# Designing a minibinder for a DUF3887 domain-containing protein

Target sequence: MSFSTVDFKVFEKKLASAVDSAGSLDEIEAWLRAQQGVKSVQLTDYLMKSNPPQREFIVEFKMQNGSTVKKIVNIFDLGNRQFEFHELRDE

Starting minibinder: QLLREVALSEEDNNRFKRYRREMRLYVYAAADEGVPVDDVLAEIDRRFEAFLAELPDLSDEQRRYLRQYADNFRYYKREYLERAAAERAA

Here is the predicted structure of the unmutated complex.
Amino acid sequence: MSFSTVDFKVFEKKLASAVDSAGSLDEIEAWLRAQQGVKSVQLTDYLMKSNPPQREFIVEFKMQNGSTVKKIVNIFDLGNRQFEFHELRDE
Amino acid sequence: QLLREVALSEEDNNRFKRYRREMRLYVYAAADEGVPVDDVLAEIDRRFEAFLAELPDLSDEQRRYLRQYADNFRYYKREYLERAAAERAA
Repeated sequence: MSFSTVDFKVFEKKLASAVDSAGSLDEIEAWLRAQQGVKSVQLTDYLMKSNPPQREFIVEFKMQNGSTVKKIVNIFDLGNRQFEFHELRDE
Repeated sequence: QLLREVALSEEDNNRFKRYRREMRLYVYAAADEGVPVDDVLAEIDRRFEAFLAELPDLSDEQRRYLRQYADNFRYYKREYLERAAAERAA
């Protein structure tokens, strides 16, 4: 239902695995929205022009103390419907 | 310059997917075990070069793409490993 610091470490590992298995950004977004304690998910317009290109989601989490936290999920777009999670950072 | 998708053969893509999964598992395990950051980075570099050596038919463009991928992967894992090391010291 809500997140703590320990939960973010677990969440990050699960997220990395889910991204490895996903075939689209829509699938990643759906997975994120389905996680308990996630209040909102938005794929941003940001596209880092690098090799590989990078995309970002803004994810809002409900914390155990009742507050909310926004974090950035950074994803490599590897092409051929493959993605790789690289960073969960504070907004 | 617009970024573009690099076309690897199906076989090479499968090898790349396995390599990436194994690297992820290694980095997370090494961080949990407290392996020094520089040792993990050296192992990342060694594994990448071994992976490239398994792909004899890469074009120069494909090789350049994979090296850029590896540079970016290394950058993000260094940041992750430094944070993990800082948390252990706190």

All structures and effects on binding described here are computed, not measured.

## Trial 1: Lys17Arg + Asp71Glu

The starting design is the first template, the best design so far. How do these substitutions in its helices 1 and 3 affect it?

Result: The variant is predicted to bind more tightly and becomes the template. Lys17 only grazes target Asp20 and Gln82, whereas arginine rests against Gln82, perhaps helped by its broad, flat tip. Binder Tyr28 also gains contact with target Ala16. Position 71 makes no lasting contact either way, so Arg17 is the likelier contributor, though it is not tested alone.

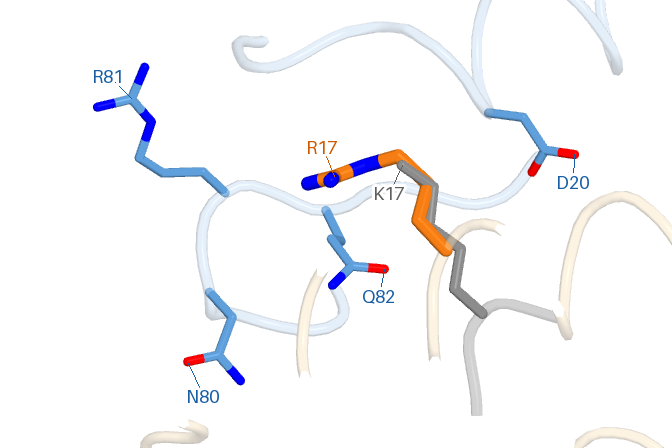
Lys17Arg near target Asp20 and Gln82, with the old side chain gray, the new one orange and target residues blue. Each close-up shows one of several predicted models, with close polar atoms joined by dashes; the description keeps to bonds found in a majority of the models.

## Trial 2: Arg17Lys + Arg20Leu

What follows when helix 1 trades two arginines for lysine and leucine?

Result: The modelled interaction gets much weaker, and the template stays. No reliable pose emerges. In the template, Arg20 forms salt bridges with target Asp20 and Glu84, hydrogen-bonds to Gln82 and the Phe83 backbone, and lies against Leu78. Leucine can supply none of these polar bonds. Since Lys17 merely restores the starting residue, losing Arg20 is probably the main cause.

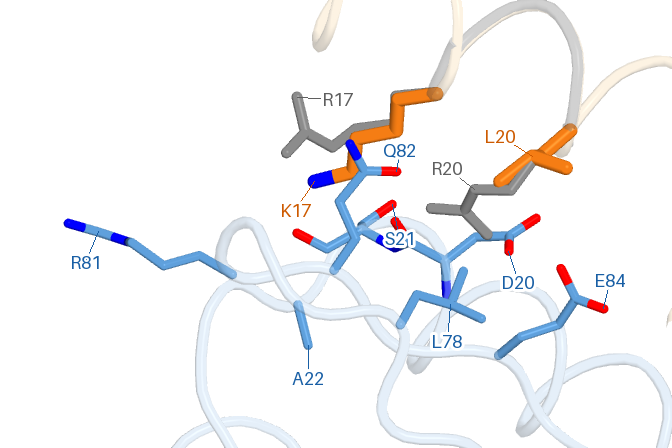
Arg17Lys + Arg20Leu laid onto the template's pose, near target Asp20, Gln82 and Glu84.

## Trial 3: Arg20Phe + Asn72Asp + Tyr80Phe

How does an aromatic ring at position 20 fare alongside two substitutions in helix 3?

Result: This combination is predicted to destabilize the complex severely and is dropped. The variant has no dependable placement. Phenylalanine cannot pair with the target's acidic side chains as Arg20 does. Asp72 also adds charge where asparagine bonds to the backbone of target Asn51, while binder Tyr80 has only a glancing contact with target Glu12 to lose.

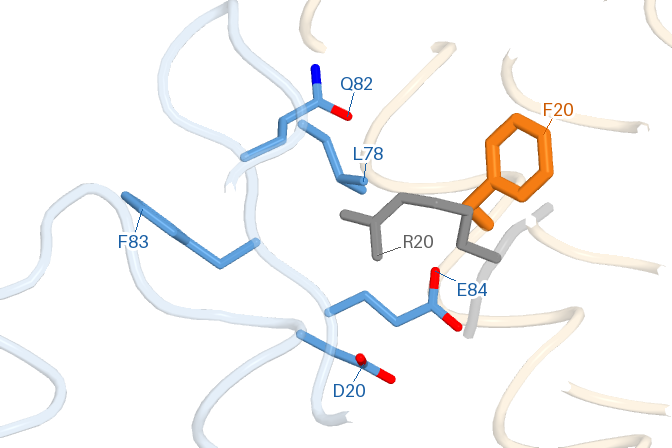
Arg20Phe with target Asp20, Leu78 and Glu84.

## Trial 4: Phe73Gly

What does removing this ring from helix 3 do?

Result: The substitution is expected to enhance affinity and joins the template. Phe73 only brushes target Glu84, and glycine makes no stable contact. Binder Arg24 loses its contact with target Ser17, and binder Asn72 loses target Pro52 and its bond to the Asn51 backbone. These contacts do not explain the gain.

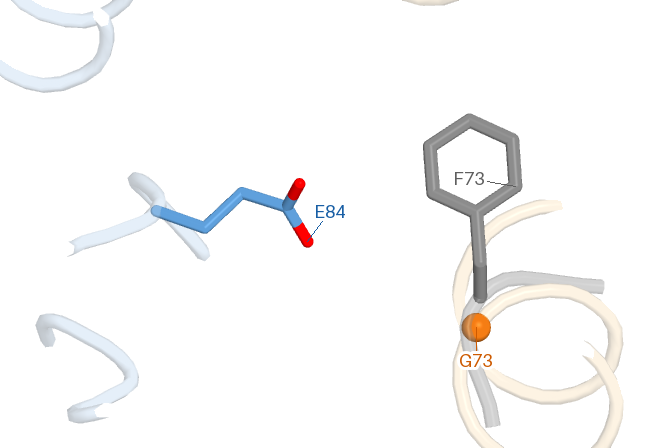
Phe73Gly beside target Glu84.

## Trial 5: Leu2Gln + Leu8Arg + Arg20Ser

What happens with polar residues in the N-terminal loop and serine in helix 1?

Result: Predicted binding diminishes sharply, so the template is retained. The model cannot place the variant with confidence. In the template, Leu2 lies against target Lys49 and the Leu8 backbone bonds to target Asn80. Either substitution may matter, but serine, short and uncharged, seems especially unable to replace Arg20 between target Asp20 and Glu84.

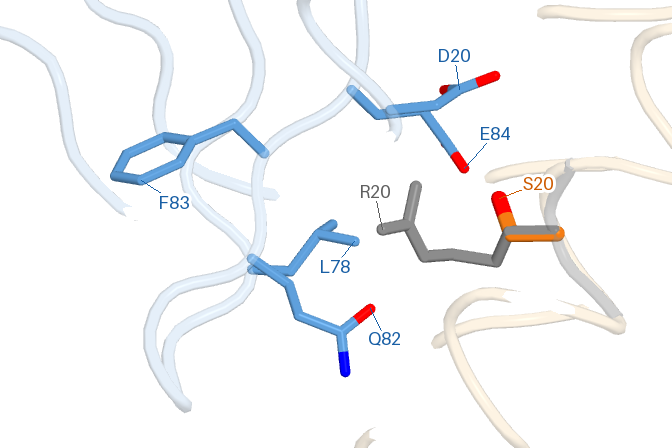
Arg20Ser laid onto the template's pose, near target Asp20, Gln82 and Glu84.

## Trial 6: Glu5Asp + Arg21Lys

Do charge-preserving swaps in the loop and helix 1 matter?

Result: The modelled interaction gets stronger, and both are carried forward. Arg21 hardly reaches target Asp20, but lysine settles against Asp20 and Ser21 and hydrogen-bonds to the latter. The shorter Asp5 gives up glutamate's contacts with target Gly79 and Asn80. Binder Leu8, Asn13 and Asn72 gain contacts with target Asn80, Gln82 and Asn51, respectively. Lys21 plausibly helps, but its share cannot be separated.

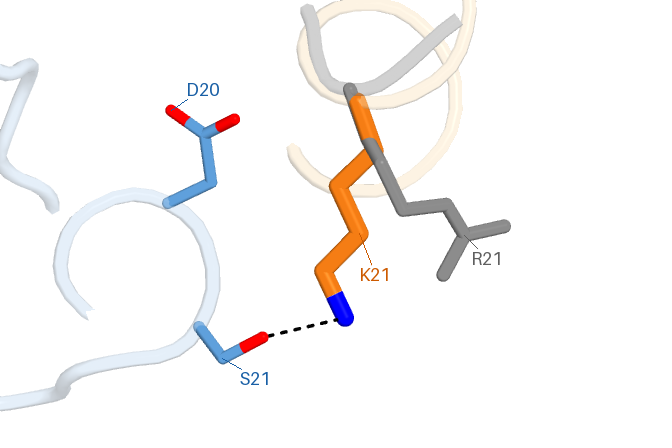
Arg21Lys with target Asp20 and Ser21.

## Trial 7: Leu3Asn + Tyr76Leu

What comes of a polar residue at loop position 3 and a smaller one in helix 3?

Result: Predicted affinity is essentially unchanged, as is the template. Asn3 loses leucine's hold on target Asn51 and Pro52, but binder Gln1 and Leu2 take up contacts there, which may compensate. Leu76 keeps tyrosine's contact with target Phe76 but not with His86.

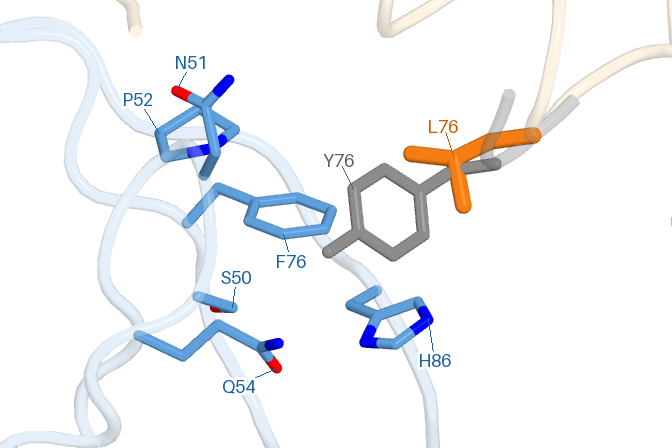
Tyr76Leu near target Phe76 and His86.

## Trial 8: Ala7Pro

How does the loop respond to a more rigid residue?

Result: The variant is predicted to bind about as tightly and is not adopted. Both alanine and proline only skim target Asn80. The backbone bond from binder Leu3 to target Asn51 disappears at no apparent cost.

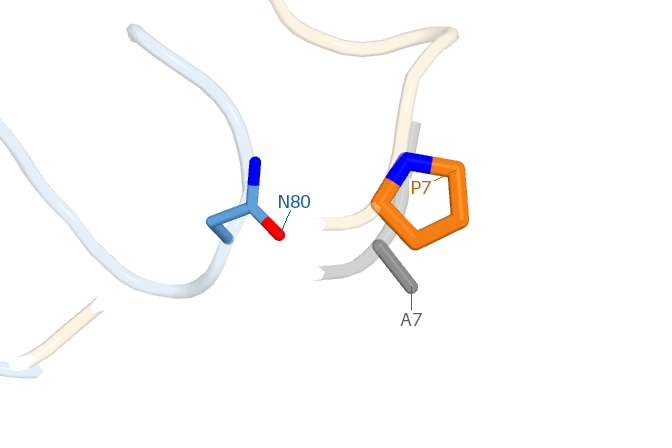
Ala7Pro beside target Asn80.

## Trial 9: Gln68Ile

What is the effect of a hydrophobic side chain here in helix 3?

Result: The modelled interaction holds steady, and the template keeps Gln68. Either residue makes only marginal contact with target Asn51, so polarity here seems to matter little.

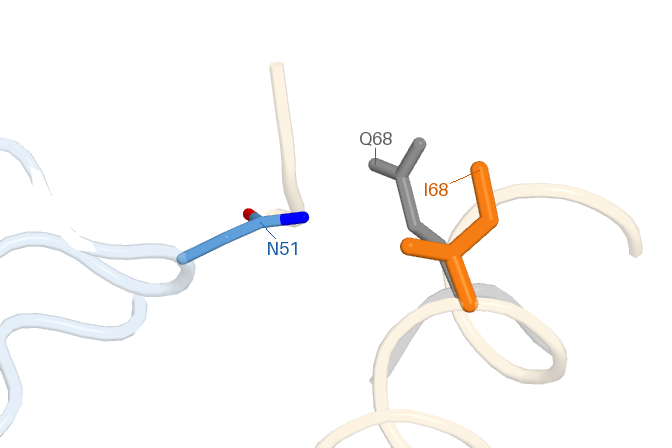
Gln68Ile beside target Asn51.

## Trial 10: Leu3Phe

What does a larger hydrophobic residue do in the loop?

Result: No clear change in affinity is expected, so the template stands. Phenylalanine spreads over target Asn51, Pro52 and Pro53, as aromatic rings often do on prolines, and binder Lys77 gains a salt bridge to target Glu84. However, binder positions 3 and 72 lose their hydrogen bonds to target Asn51, possibly cancelling any benefit.

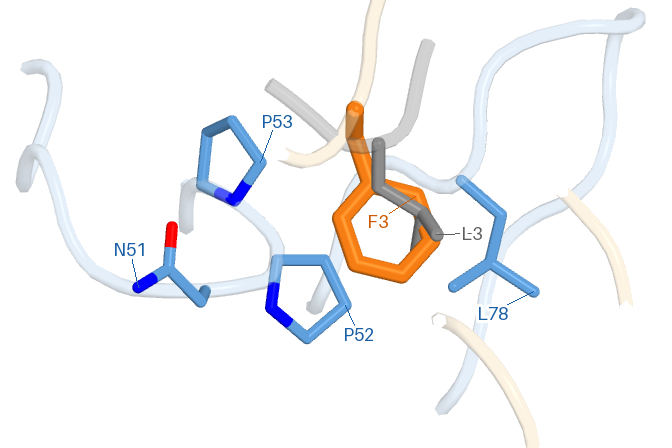
Leu3Phe with target Asn51, Pro52 and Pro53.

## Trial 11: Leu3Phe + Glu22Gly + Gln68Ile

How do the last two substitutions behave together with glycine in helix 1?

Result: Predicted binding again stays level, and none is kept. Phe3 now retains the backbone bond to target Asn51 and also reaches Leu78. Ile68 still just grazes target Asn51, and position 22 remains off the interface. A broader contact evidently does not guarantee a predicted gain.

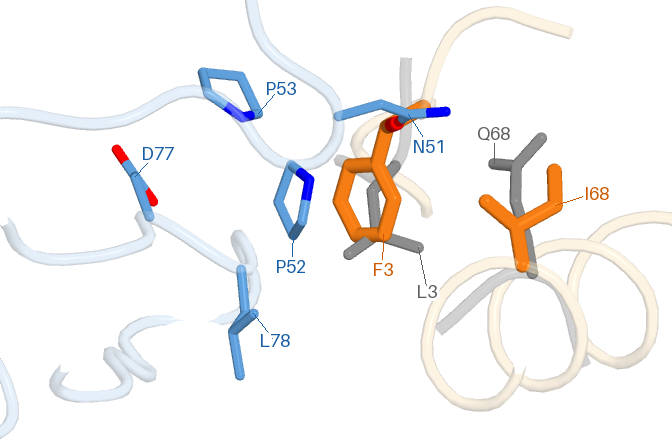
Leu3Phe and Gln68Ile near target Asn51, Pro52 and Leu78.

## Trial 12: Leu3Val + Glu87Lys

What about a shorter loop side chain plus a charge reversal in helix 3?

Result: The variant is predicted to bind more weakly and is set aside. Valine loses the backbone bond to target Asn51 and scarcely meets Pro52 or Leu78. Binder Leu8 and Asn13 also lose contacts around target Asn80 and Gln82. Glu87 lies at the edge of contact with target Lys9, which lysine does not touch and might repel. Since Asn3 is tolerated in trial 7, lost packing at position 3 may not be the whole explanation.

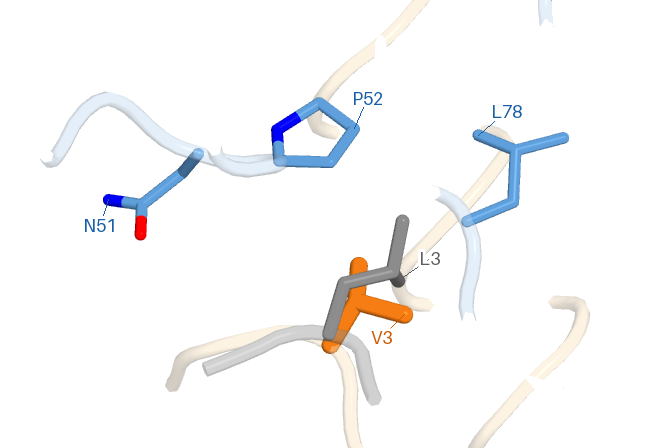
Leu3Val near target Asn51, Pro52 and Leu78.

## Trial 13: Asp5Val + Asn13Ala + Asn72His

What results from substituting the loop, helix 1 and helix 3 at once?

Result: The set is predicted to boost binding and forms the new template. Valine brings position 5 back against target Gly79, whose exposed backbone may suit a nonpolar neighbour. Ala13 sheds asparagine's side-chain contacts with target Asn80 and Gln82 but keeps the backbone bond to Gln82. His72 touches target Asn51 without the earlier hydrogen bond, and binder Arg17 gains a bond to the backbone of target Ser21. No single substitution can be credited.

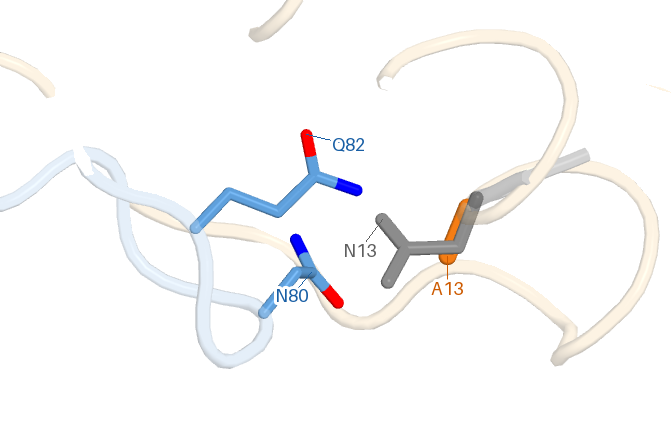
Asn13Ala with target Asn80 and Gln82.

## Trial 14: Leu8Tyr + Glu79Asp

How do a bulkier loop residue and a shorter acid in helix 3 fare?

Result: The pair is expected to reduce affinity greatly and is discarded. Tyr8 keeps leucine's contacts with target Asn80, and Asp79 loses only a faint touch on target His86. Elsewhere, binder Phe16, Arg20 and Tyr65 lose contacts with target Gln82, the Asp20 backbone and Asn80, respectively, although His72 gains a bond to target Asn51. Tyrosine may crowd its neighbours, but the contacts hardly account for so large a drop.

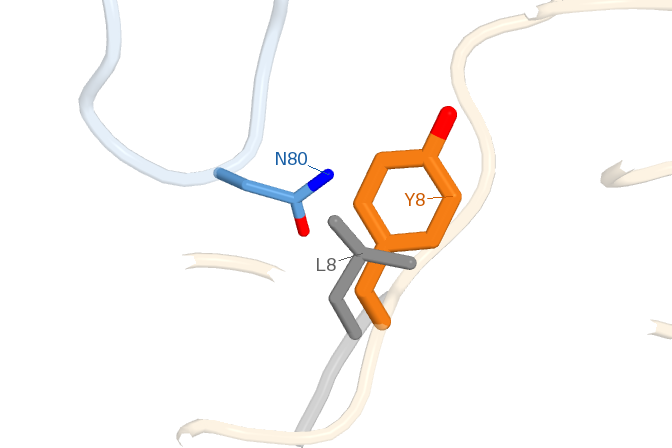
Leu8Tyr beside target Asn80.

## Trial 15: His72Ser

What changes with a small polar residue here in helix 3?

Result: The complex is predicted to be about as stable, and His72 remains. Serine also rests against target Asn51, suggesting that the ring is dispensable. Binder Arg17 loses its bond to the backbone of target Ser21 without evident penalty.

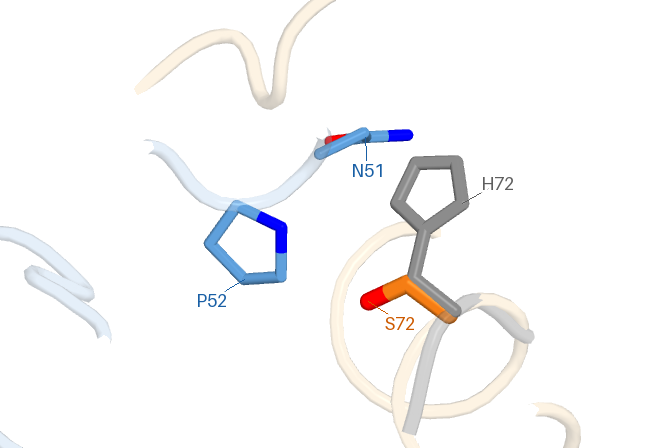
His72Ser near target Asn51 and Pro52.

## Trial 16: Phe16Ser + Arg20Met

How does helix 1 respond to serine and a long, uncharged side chain?

Result: Binding is predicted to be far weaker, leaving the template in place. No trustworthy pose is found. Serine removes the ring that covers target Gln82. Methionine approaches arginine's length but cannot form its salt bridges to target Asp20 and Glu84, suggesting that reach alone is not enough.

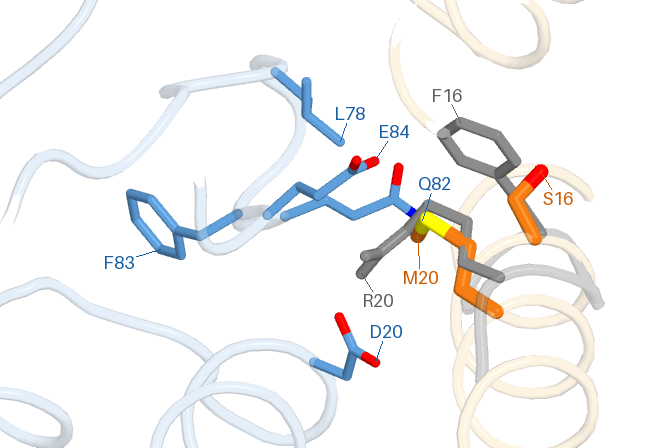
Phe16Ser and Arg20Met near target Asp20, Gln82 and Glu84.

## Trial 17: Val6Leu + Arg17Gln

What happens with leucine in the loop and a neutral amide in helix 1?

Result: These substitutions are predicted to destabilize the complex and are not kept. Arg17 hydrogen-bonds to the target backbone at Asp20, Ser21, Ala22 and Arg81. The shorter glutamine retains only the Asp20 bond and the packing on Gln82, a likely cost. Leu6 preserves the backbone bond to target Asn80, but binder Gln1 and Leu3 lose contacts at target Asn51 and Pro52, despite small contact gains by binder Phe16 and His72.

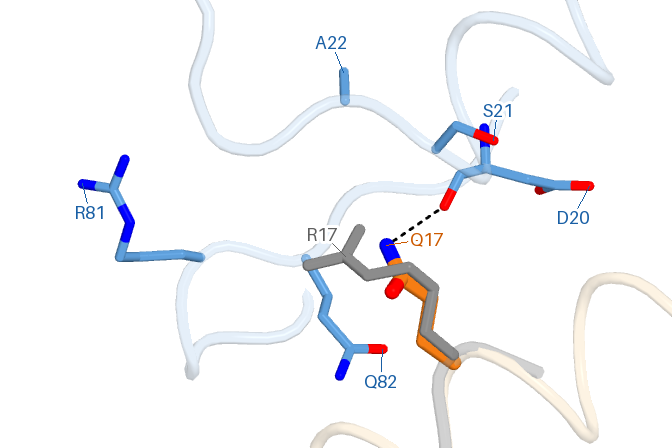
Arg17Gln with target Asp20, Ser21, Ala22 and Arg81.

## The best design

The trial 13 template is best overall, with a confidently modelled interface, and is predicted to bind much more tightly than the start. It carries Glu5Val + Asn13Ala + Lys17Arg + Arg21Lys + Asp71Glu + Asn72His + Phe73Gly.

Final sequence: QLLRVVALSEEDANRFRRYRKEMRLYVYAAADEGVPVDDVLAEIDRRFEAFLAELPDLSDEQRRYLRQYAEHGRYYKREYLERAAAERAA

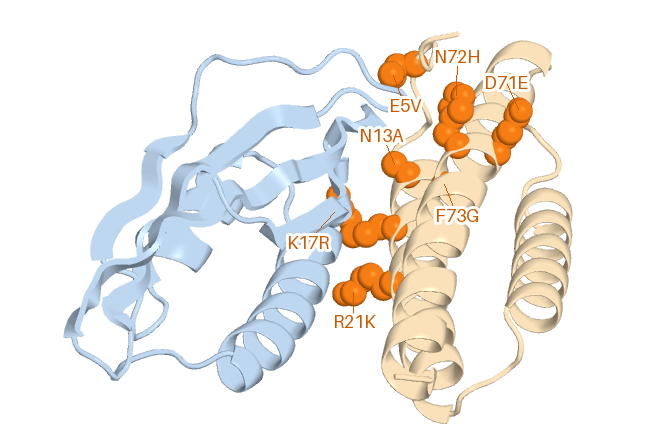
The final complex, with the target pale blue, the binder pale orange and side chains differing from the start as orange spheres.

## What this target wants from a binder

The predictions favor long, positive side chains on helix 1. Binder Arg20 appears central, bridging target Asp20 and Glu84. Every variant replacing it loses a reliable pose, though each carries other substitutions too. Arg17 suits the target backbone around Ser21 and Arg81, while binder Lys21 and Arg24 also engage target Asp20.

Around these sit the binder's aromatic residues: Phe16 on target Gln82, Tyr28 on Ala16, Tyr65 and Tyr69 at Leu78, and Tyr76 on Phe76, where leucine also appears acceptable. Binder Asp32 and Glu87 supply acids for target Lys13 and Lys9. The N-terminal loop bonds through its backbone to target Asn51 and Asn80, with nonpolar Val5 and Leu8 alongside.

The predictions favor glycine over phenylalanine at binder position 73 and allow some freedom at positions 3, 7, 68 and 72. They argue against the pairs Leu8Tyr + Glu79Asp, Leu3Val + Glu87Lys and Val6Leu + Arg17Gln, and most consistently against an uncharged residue at position 20.